# Nanobody mutations at the surface of a cupin

The target is a cupin from Enterobacteriaceae.

Target sequence: MEINSVYRIAAGLEQVWQSRVLGAVGNSAIKVIKMGGEGIAAEAHDDFDELLLVLEGALPLVIDGRRFNLAAGDYCFVPKGAVHHVPAGSFGTLLLVDIRDAPLD

Starting nanobody (the binder), numbered sequentially rather than by an antibody scheme: QVQLQESGGGLVQAGGSLRLSCAASGNVIGLGASGWYRQAPGKEREFVAAIMRLGNTNYADSVKGRFTISRDNAKNTVYLQMNSLKPEDTAVYYCASGGGRYWGQGTQVTVSS

Predicted complex (target, then binder):
């Protein structure tokens, strides 16, 4: 058994918005992202839901045309098929949980 | 009730320097990420710089190499050192802390050519 810091892992990532797999719980993958920069262009995931949880920082997020602003401790579910994007101005550490191990760009 | 107060703004000639401070009335600077945003007249508020829980930093591309964010947890204060200022840096600068939960009232920075 090993104790790790998601903050250290995220701080060491070279690129914003690239996920790093932390591990799996059953069929769910647990991932971390360093937020920043221009954010993410609109996308949808047709075959899985995902949980977004802000560990630190700020996440502007648009889901199906609705704007949300998540701060540390806030979370939301992005249902499969929902079109979402992240505008510029995000920063900090984001935890992702999805039900299958799918690559994120 | 936690309040953030920015200071250090003012009028400066292009090429000059200013140091902004953001003092918190409560012990919130060490709770998470702190950052600076700015808003010029008629424009959207934009990200400038952030310092994370571990002290690692992020900067907007437009300020990299010219601006430095830092903090002093003992003084409950976040700083923004702004060097090589340009007229394009003219804006109201806002401090955010407590993981994005607390915002200051803003301080005006004006850079004349």

All structures and binding outcomes here are computed predictions, not laboratory measurements.

## The CDR1 and CDR2 face

Design 1. The starting nanobody is the reference, the best design so far. How does it respond to G32→P in CDR1 with R53→K and N56→E in CDR2?

Result: Predicted affinity is about the same, so the reference stays. The binder's new glutamate trades packing on target A11 for a salt bridge with target K34, and P32 settles against target E56. K53 keeps the backbone hydrogen bond to target E56 but leaves target Y7. Binder A33 and Y37 lose target F91, while binder N58 gains it. These and other shifts may simply cancel.

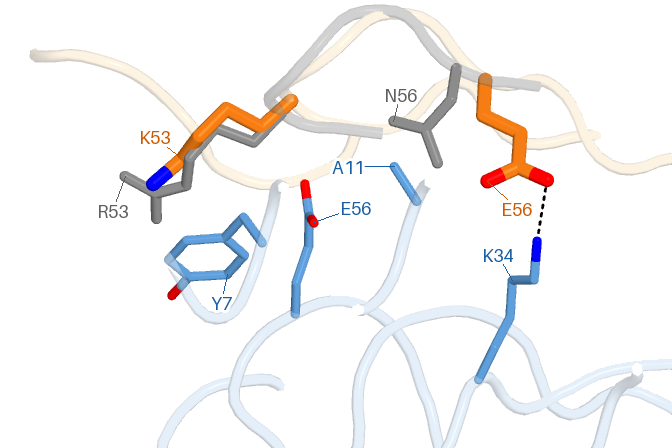
R53→K and N56→E near target Y7, A11, K34 and E56, with old side chains gray, new ones orange and target residues blue. Dashes in these pictures mark polar contacts in a single prediction; only those that persist from model to model count as bonds in the text.

Design 2. What follows from A33→L in CDR1 with M52→T and L54→V in CDR2?

Result: Predicted affinity decreases sharply, and no reliable binding pose emerges. In the reference, binder A33 packs against target F91, M52 against target E56 and G92, and L54 against target Y7 and R8. Leucine may crowd the first site, while the shorter, branched threonine and valine may fall short of the others.

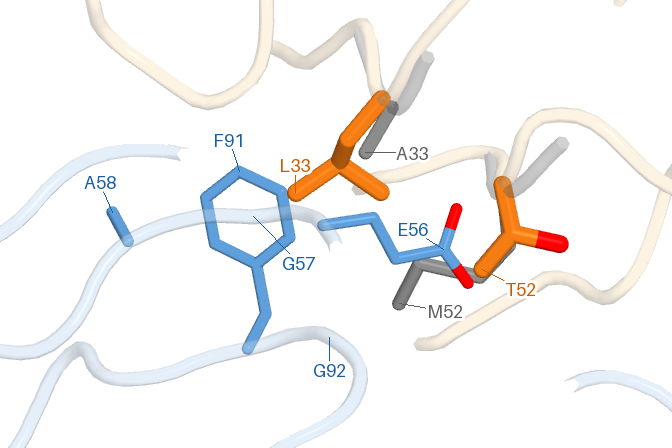
A33→L and M52→T laid onto the reference pose, near target E56, F91 and G92.

Design 3. What does A50→V, at the base of CDR2, do alone?

Result: It is predicted to weaken binding greatly, leaving the pose uncertain. Binder A50 rests its methyl group on target F91. Valine is also nonpolar, so the likely problem is a lack of room for two more carbons.

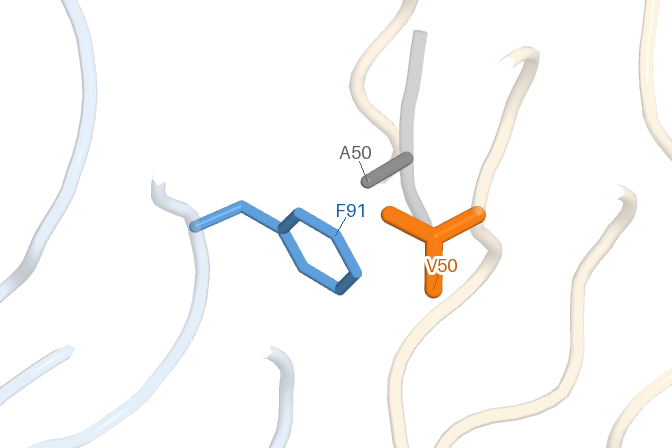
A50→V beside target F91.

Design 4. How do G32→L, M52→T and G99→M, one in each CDR, fare together?

Result: This design is predicted to bind far worse and has no dependable pose. In the reference, binder G32 grazes target E56, and G99 makes a backbone-to-backbone hydrogen bond with target A72. Both glycines gain bulk as M52 loses reach. Sharing M52→T with design 2 makes that mutation a suspect, though it is not isolated.

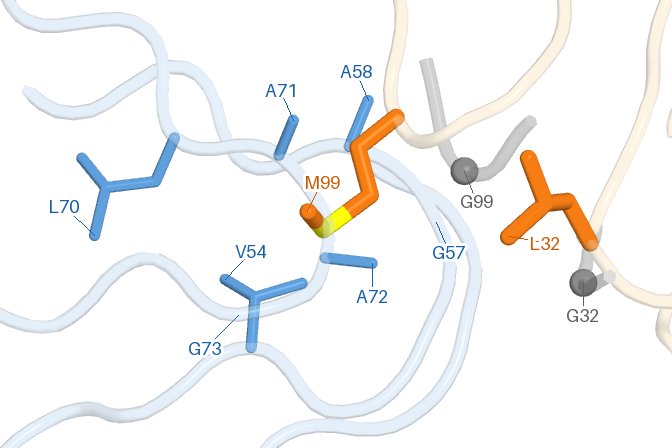
G99→M and G32→L laid onto the reference pose, near target G57, A58, A71 and A72.

## CDR2 and its neighboring loops

Design 5. What happens with R53→L and N58→D in CDR2, plus G99→N in CDR3?

Result: Predicted affinity hardly moves. Binder N99 retains the backbone bond to target A72, packs against that residue and adds a hydrogen bond to the backbone of target G57. L53, however, loses target Y7 and only brushes target E56, while D58 makes only glancing contacts. A gain in one loop may offset a loss in the other.

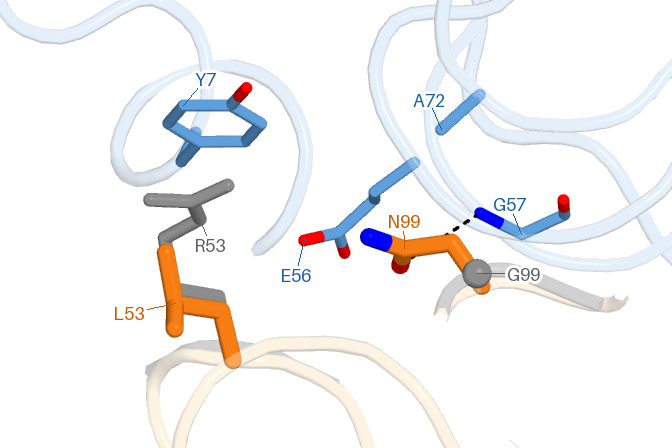
G99→N and R53→L with target Y7, E56, G57 and A72.

Design 6. What is the effect of S34→Q in CDR1, L54→Y in CDR2 and G100→L in CDR3?

Result: Predicted affinity is much lower, and the placement of the binder becomes unreliable. All three residues grow. Binder S34 and G100 only skim the target in the reference, whereas L54 already packs against the helix carrying target Y7 and R8. Tyrosine may fit poorly there, but any of the three could be responsible.

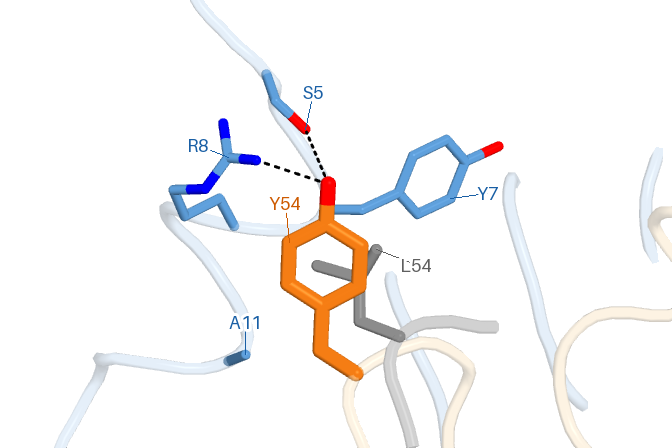
L54→Y beside target S5, Y7, R8 and A11.

Design 7. How does the single CDR2 mutation N56→R perform?

Result: Predicted affinity decreases steeply, with no trustworthy pose. Binder N56 packs on target A11, and the glutamate placed here in design 1 reaches target K34. Arginine would bring a long, positively charged side chain toward that lysine, so repulsion is a plausible cause.

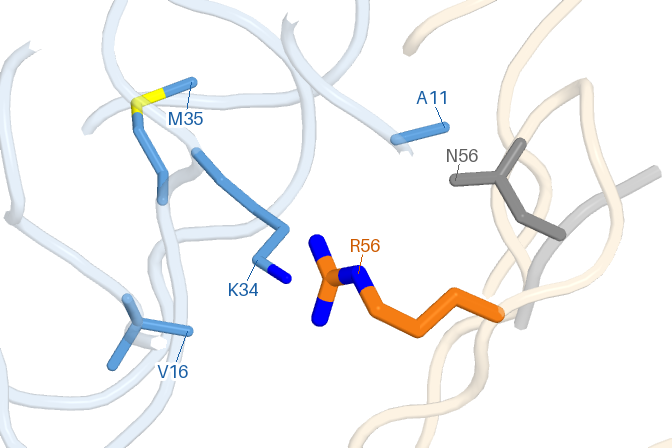
N56→R among target A11, V16, K34 and M35.

Design 8. What comes of A33→Q in CDR1 with R53→I and N56→L in CDR2?

Result: The combination is predicted to weaken binding, and its pose is unresolved. Glutamine puts a longer, polar group where binder A33 meets the ring of target F91. The other mutations put nonpolar residues at the contacts with target Y7 and A11. Crowding at position 33 would fit design 2 as well, but remains an inference.

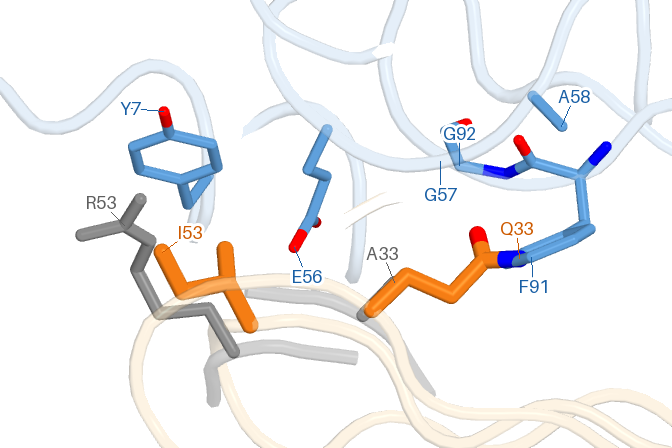
A33→Q and R53→I laid onto the reference pose, near target Y7, E56 and F91.

Design 9. How does the binder take three adjacent CDR2 mutations, M52→A, R53→Q and L54→K?

Result: It is predicted to bind much worse and finds no convincing pose. Alanine removes most of the side chain that lies against target E56 and G92. Lysine replaces a leucine touching target R8, bringing like charges together, and glutamine shortens the residue on target Y7. Lost packing and repulsion may both contribute.

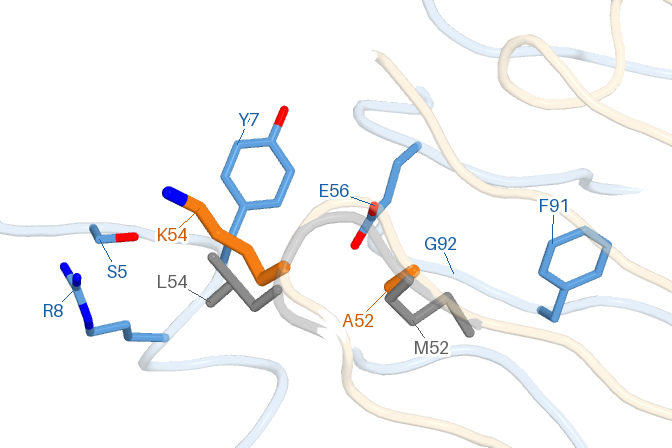
L54→K and M52→A laid onto the reference pose, near target Y7, R8, E56 and G92.

Design 10. What does R53→L do on its own?

Result: Predicted affinity is essentially unchanged. Like the arginine, binder L53 packs on target Y7 and hydrogen-bonds to target E56 through its backbone. That bond needs no particular side chain, and the positive charge appears dispensable.

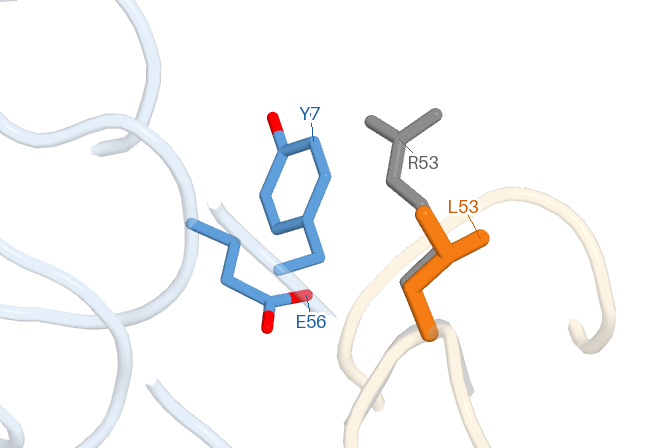
R53→L with target Y7 and E56.

Design 11. What about A50→L at the base of CDR2?

Result: Predicted affinity is far lower, and no pose can be assigned with confidence. Leucine branches farther from the backbone than valine, yet has the same effect. The two single mutations suggest that the space between binder position 50 and target F91 holds little more than a methyl group.

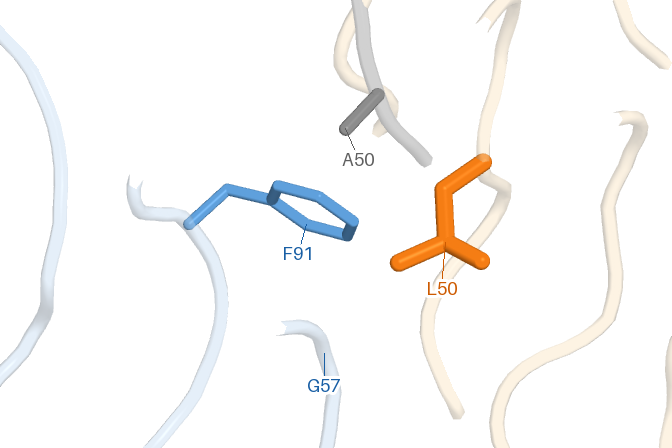
A50→L near target G57 and F91.

## Positions 53 and 99 and their surroundings

Design 12. How do R53→K and N58→S in CDR2 combine with G99→S in CDR3?

Result: Predicted affinity increases, and this design becomes the reference, carrying all three mutations forward. Binder S99 packs on target A72 in place of the glycine's backbone bond. K53 keeps its backbone bond to target E56 but leaves target Y7, and S58 just grazes target F91. Binder A33 and Y37 lose their contacts, and binder D61 nears the like-charged target E38. These contacts do not readily explain the gain.

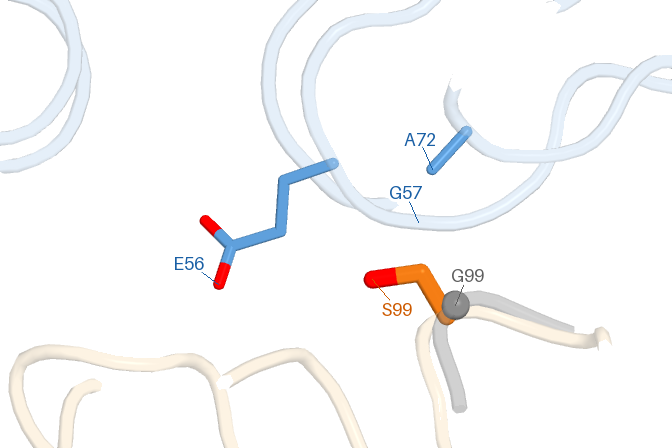
G99→S with target E56, G57 and A72.

Design 13. On this reference, what does S99→M in CDR3 do?

Result: The mutation is predicted to weaken binding. Binder M99 still packs on target A72 and even restores the backbone bond to it. Binder A33 and Y37 return to target F91, while M52 loses its contact with that ring. The long side chain may shift the binder unfavorably, but the contacts give no clear reason.

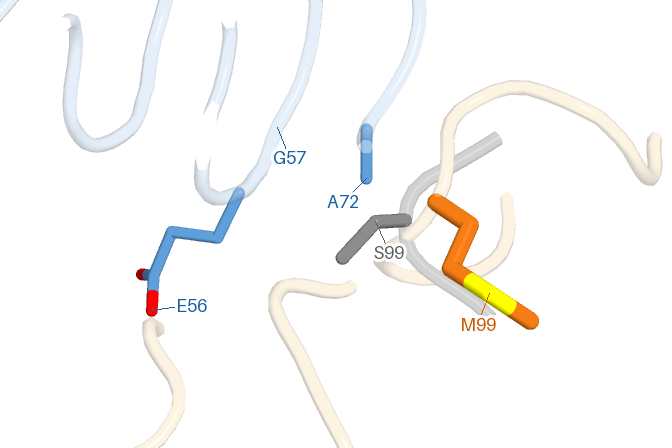
S99→M with target E56, G57 and A72.

Design 14. Does K53→L in CDR2 alter the prediction?

Result: Predicted affinity stays about level, and lysine is retained. Binder L53 keeps the backbone bond to target E56 and picks up target Y7, while M52 slips off target G92. As in design 10, leucine can stand in for a positively charged residue here.

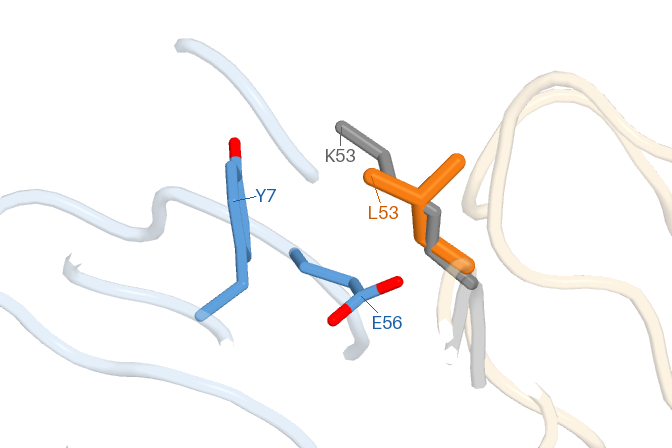
K53→L with target Y7 and E56.

Design 15. What follows from K53→T, L54→W and N56→S, all in CDR2?

Result: Predicted affinity decreases greatly, and the pose is no longer reliable. Tryptophan is much bulkier than the leucine against target Y7 and R8, echoing the tyrosine of design 6. Threonine adds branching beside the backbone that bonds to target E56, and serine shortens a residue only lightly touching target A11. Their separate effects are unknown.

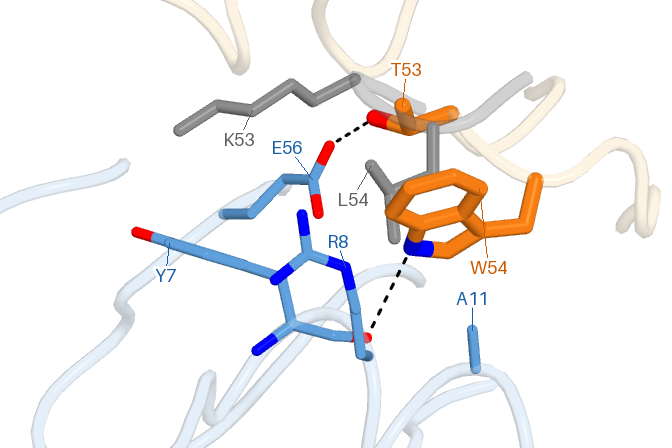
L54→W and K53→T near target Y7, R8, A11 and E56.

Design 16. How do M52→I and K53→S in CDR2 fare with S99→K in CDR3?

Result: The design is predicted to bind far worse, without a credible pose. In the reference, binder M52 spans target E56, F91 and G92, which the stiffer, branched isoleucine may be unable to do. Lysine also puts a long side chain by target A72, where methionine is already unfavorable, so the loss cannot be pinned on position 52.

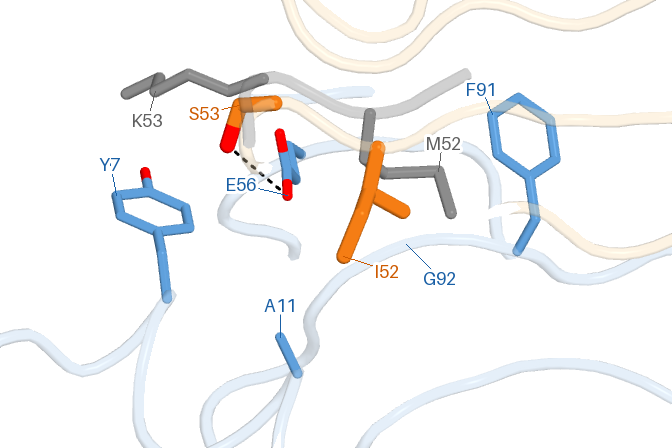
M52→I and K53→S near target Y7, E56, F91 and G92.

## CDR3 and the interface rim

Design 17. What does G100→L in CDR3 do alone?

Result: It is predicted to strengthen binding and is carried into a new reference. Binder G100 has no stable contact, whereas L100 packs on target F91, probably burying more of that nonpolar ring. Binder K53 and N56 gain packing on target E56 and A11 respectively, although S99 leaves target A72. The same mutation appears in design 6, which suggests that the loss there comes from its companions or the different background.

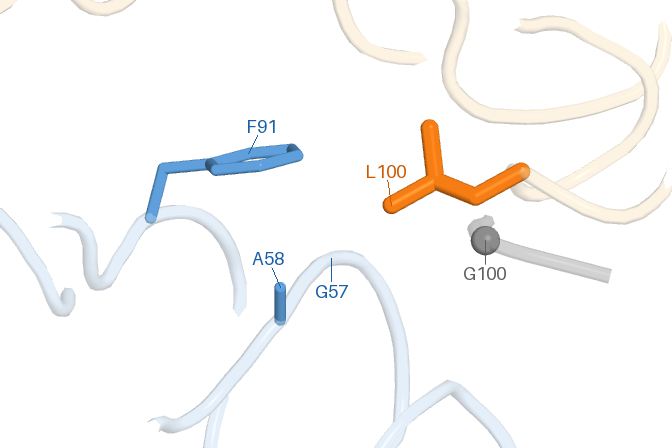
G100→L with target G57, A58 and F91.

Design 18. What happens with G32→Y in CDR1, N56→Y in CDR2 and S99→N in CDR3?

Result: Predicted affinity is higher, and all three mutations enter the reference. Binder Y56 keeps target A11 and extends to target K34, where an uncharged ring can lie along the lysine's carbon chain. N99 recovers packing on target A72. Y32 makes no lasting contact, though neighboring A33 now packs on target E56. Positions 56 and 99 offer plausible explanations, but neither is isolated.

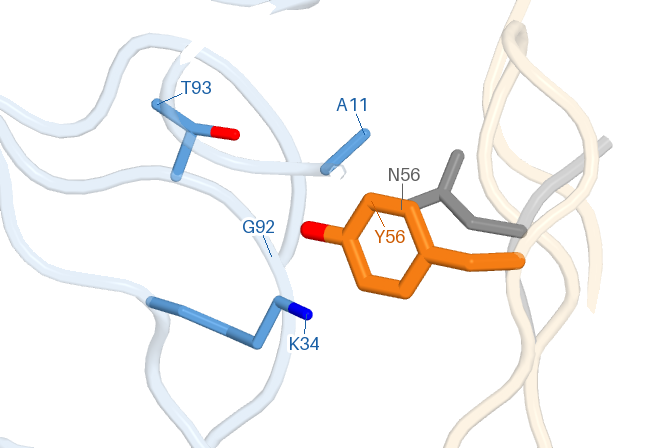
N56→Y with target A11, K34, G92 and T93.

Design 19. How does K53→Y in CDR2 affect this reference?

Result: Predicted affinity decreases, so lysine stays. Binder Y53 preserves the backbone bond to target E56 but loses the lysine's packing on target Y7. The rigid ring may fit less well than arginine, lysine or leucine. Lost contact is an incomplete explanation, since design 12 also lacks it.

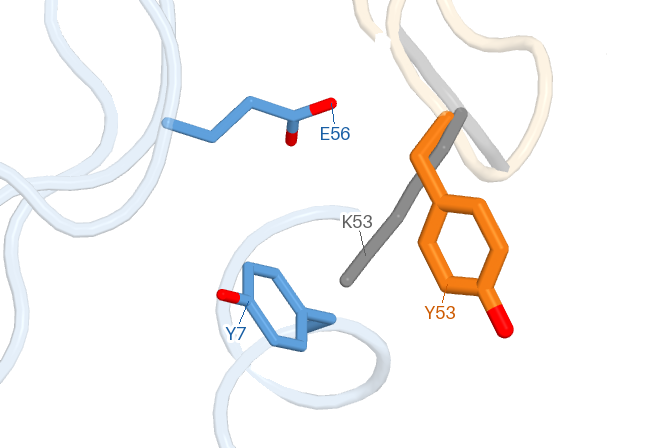
K53→Y with target Y7 and E56.

## The whole interface

The best overall is design 18, predicted to bind far better than the starting nanobody and with a confidently modelled interface. It carries G32→Y, R53→K, N56→Y, N58→S, G99→N and G100→L.

Final sequence: QVQLQESGGGLVQAGGSLRLSCAASGNVIGLYASGWYRQAPGKEREFVAAIMKLGYTSYADSVKGRFTISRDNAKNTVYLQMNSLKPEDTAVYYCASGNLRYWGQGTQVTVSS

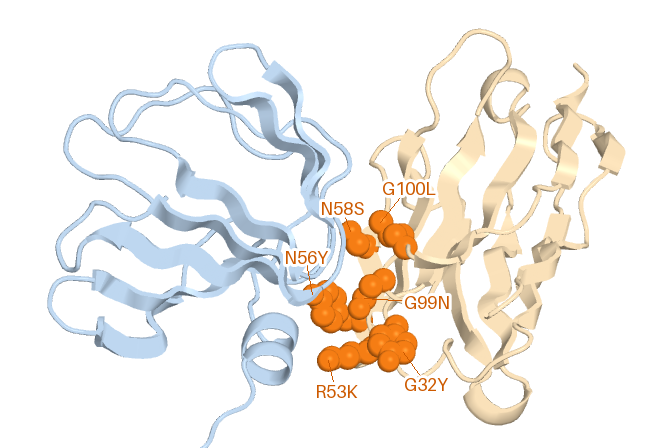
The final complex, with the target pale blue, the binder pale orange and side chains that differ from the start as orange spheres.

The predictions favor a fitted nonpolar surface around target F91, formed by binder F47, A50, M52 and L100. Position 50 should stay small, since valine and leucine each cause a large predicted loss, whereas position 100 benefits from growing to leucine.

Along the target's Y7, R8 and A11 helix and its E56, CDR2 carries the interface. Keeping binder M52 and L54 is the cautious choice: every design replacing either is predicted to bind much worse, although neither is changed alone. The same caution applies to enlarging A33. Position 53 supplies a backbone hydrogen bond and accepts lysine, arginine or leucine more readily than tyrosine.

At binder position 56, facing target A11 and K34, tyrosine belongs to the best combination and arginine is strongly disfavored. At position 99, beside target A72, the predictions lean toward a compact polar residue such as serine or asparagine, and away from a long one such as methionine.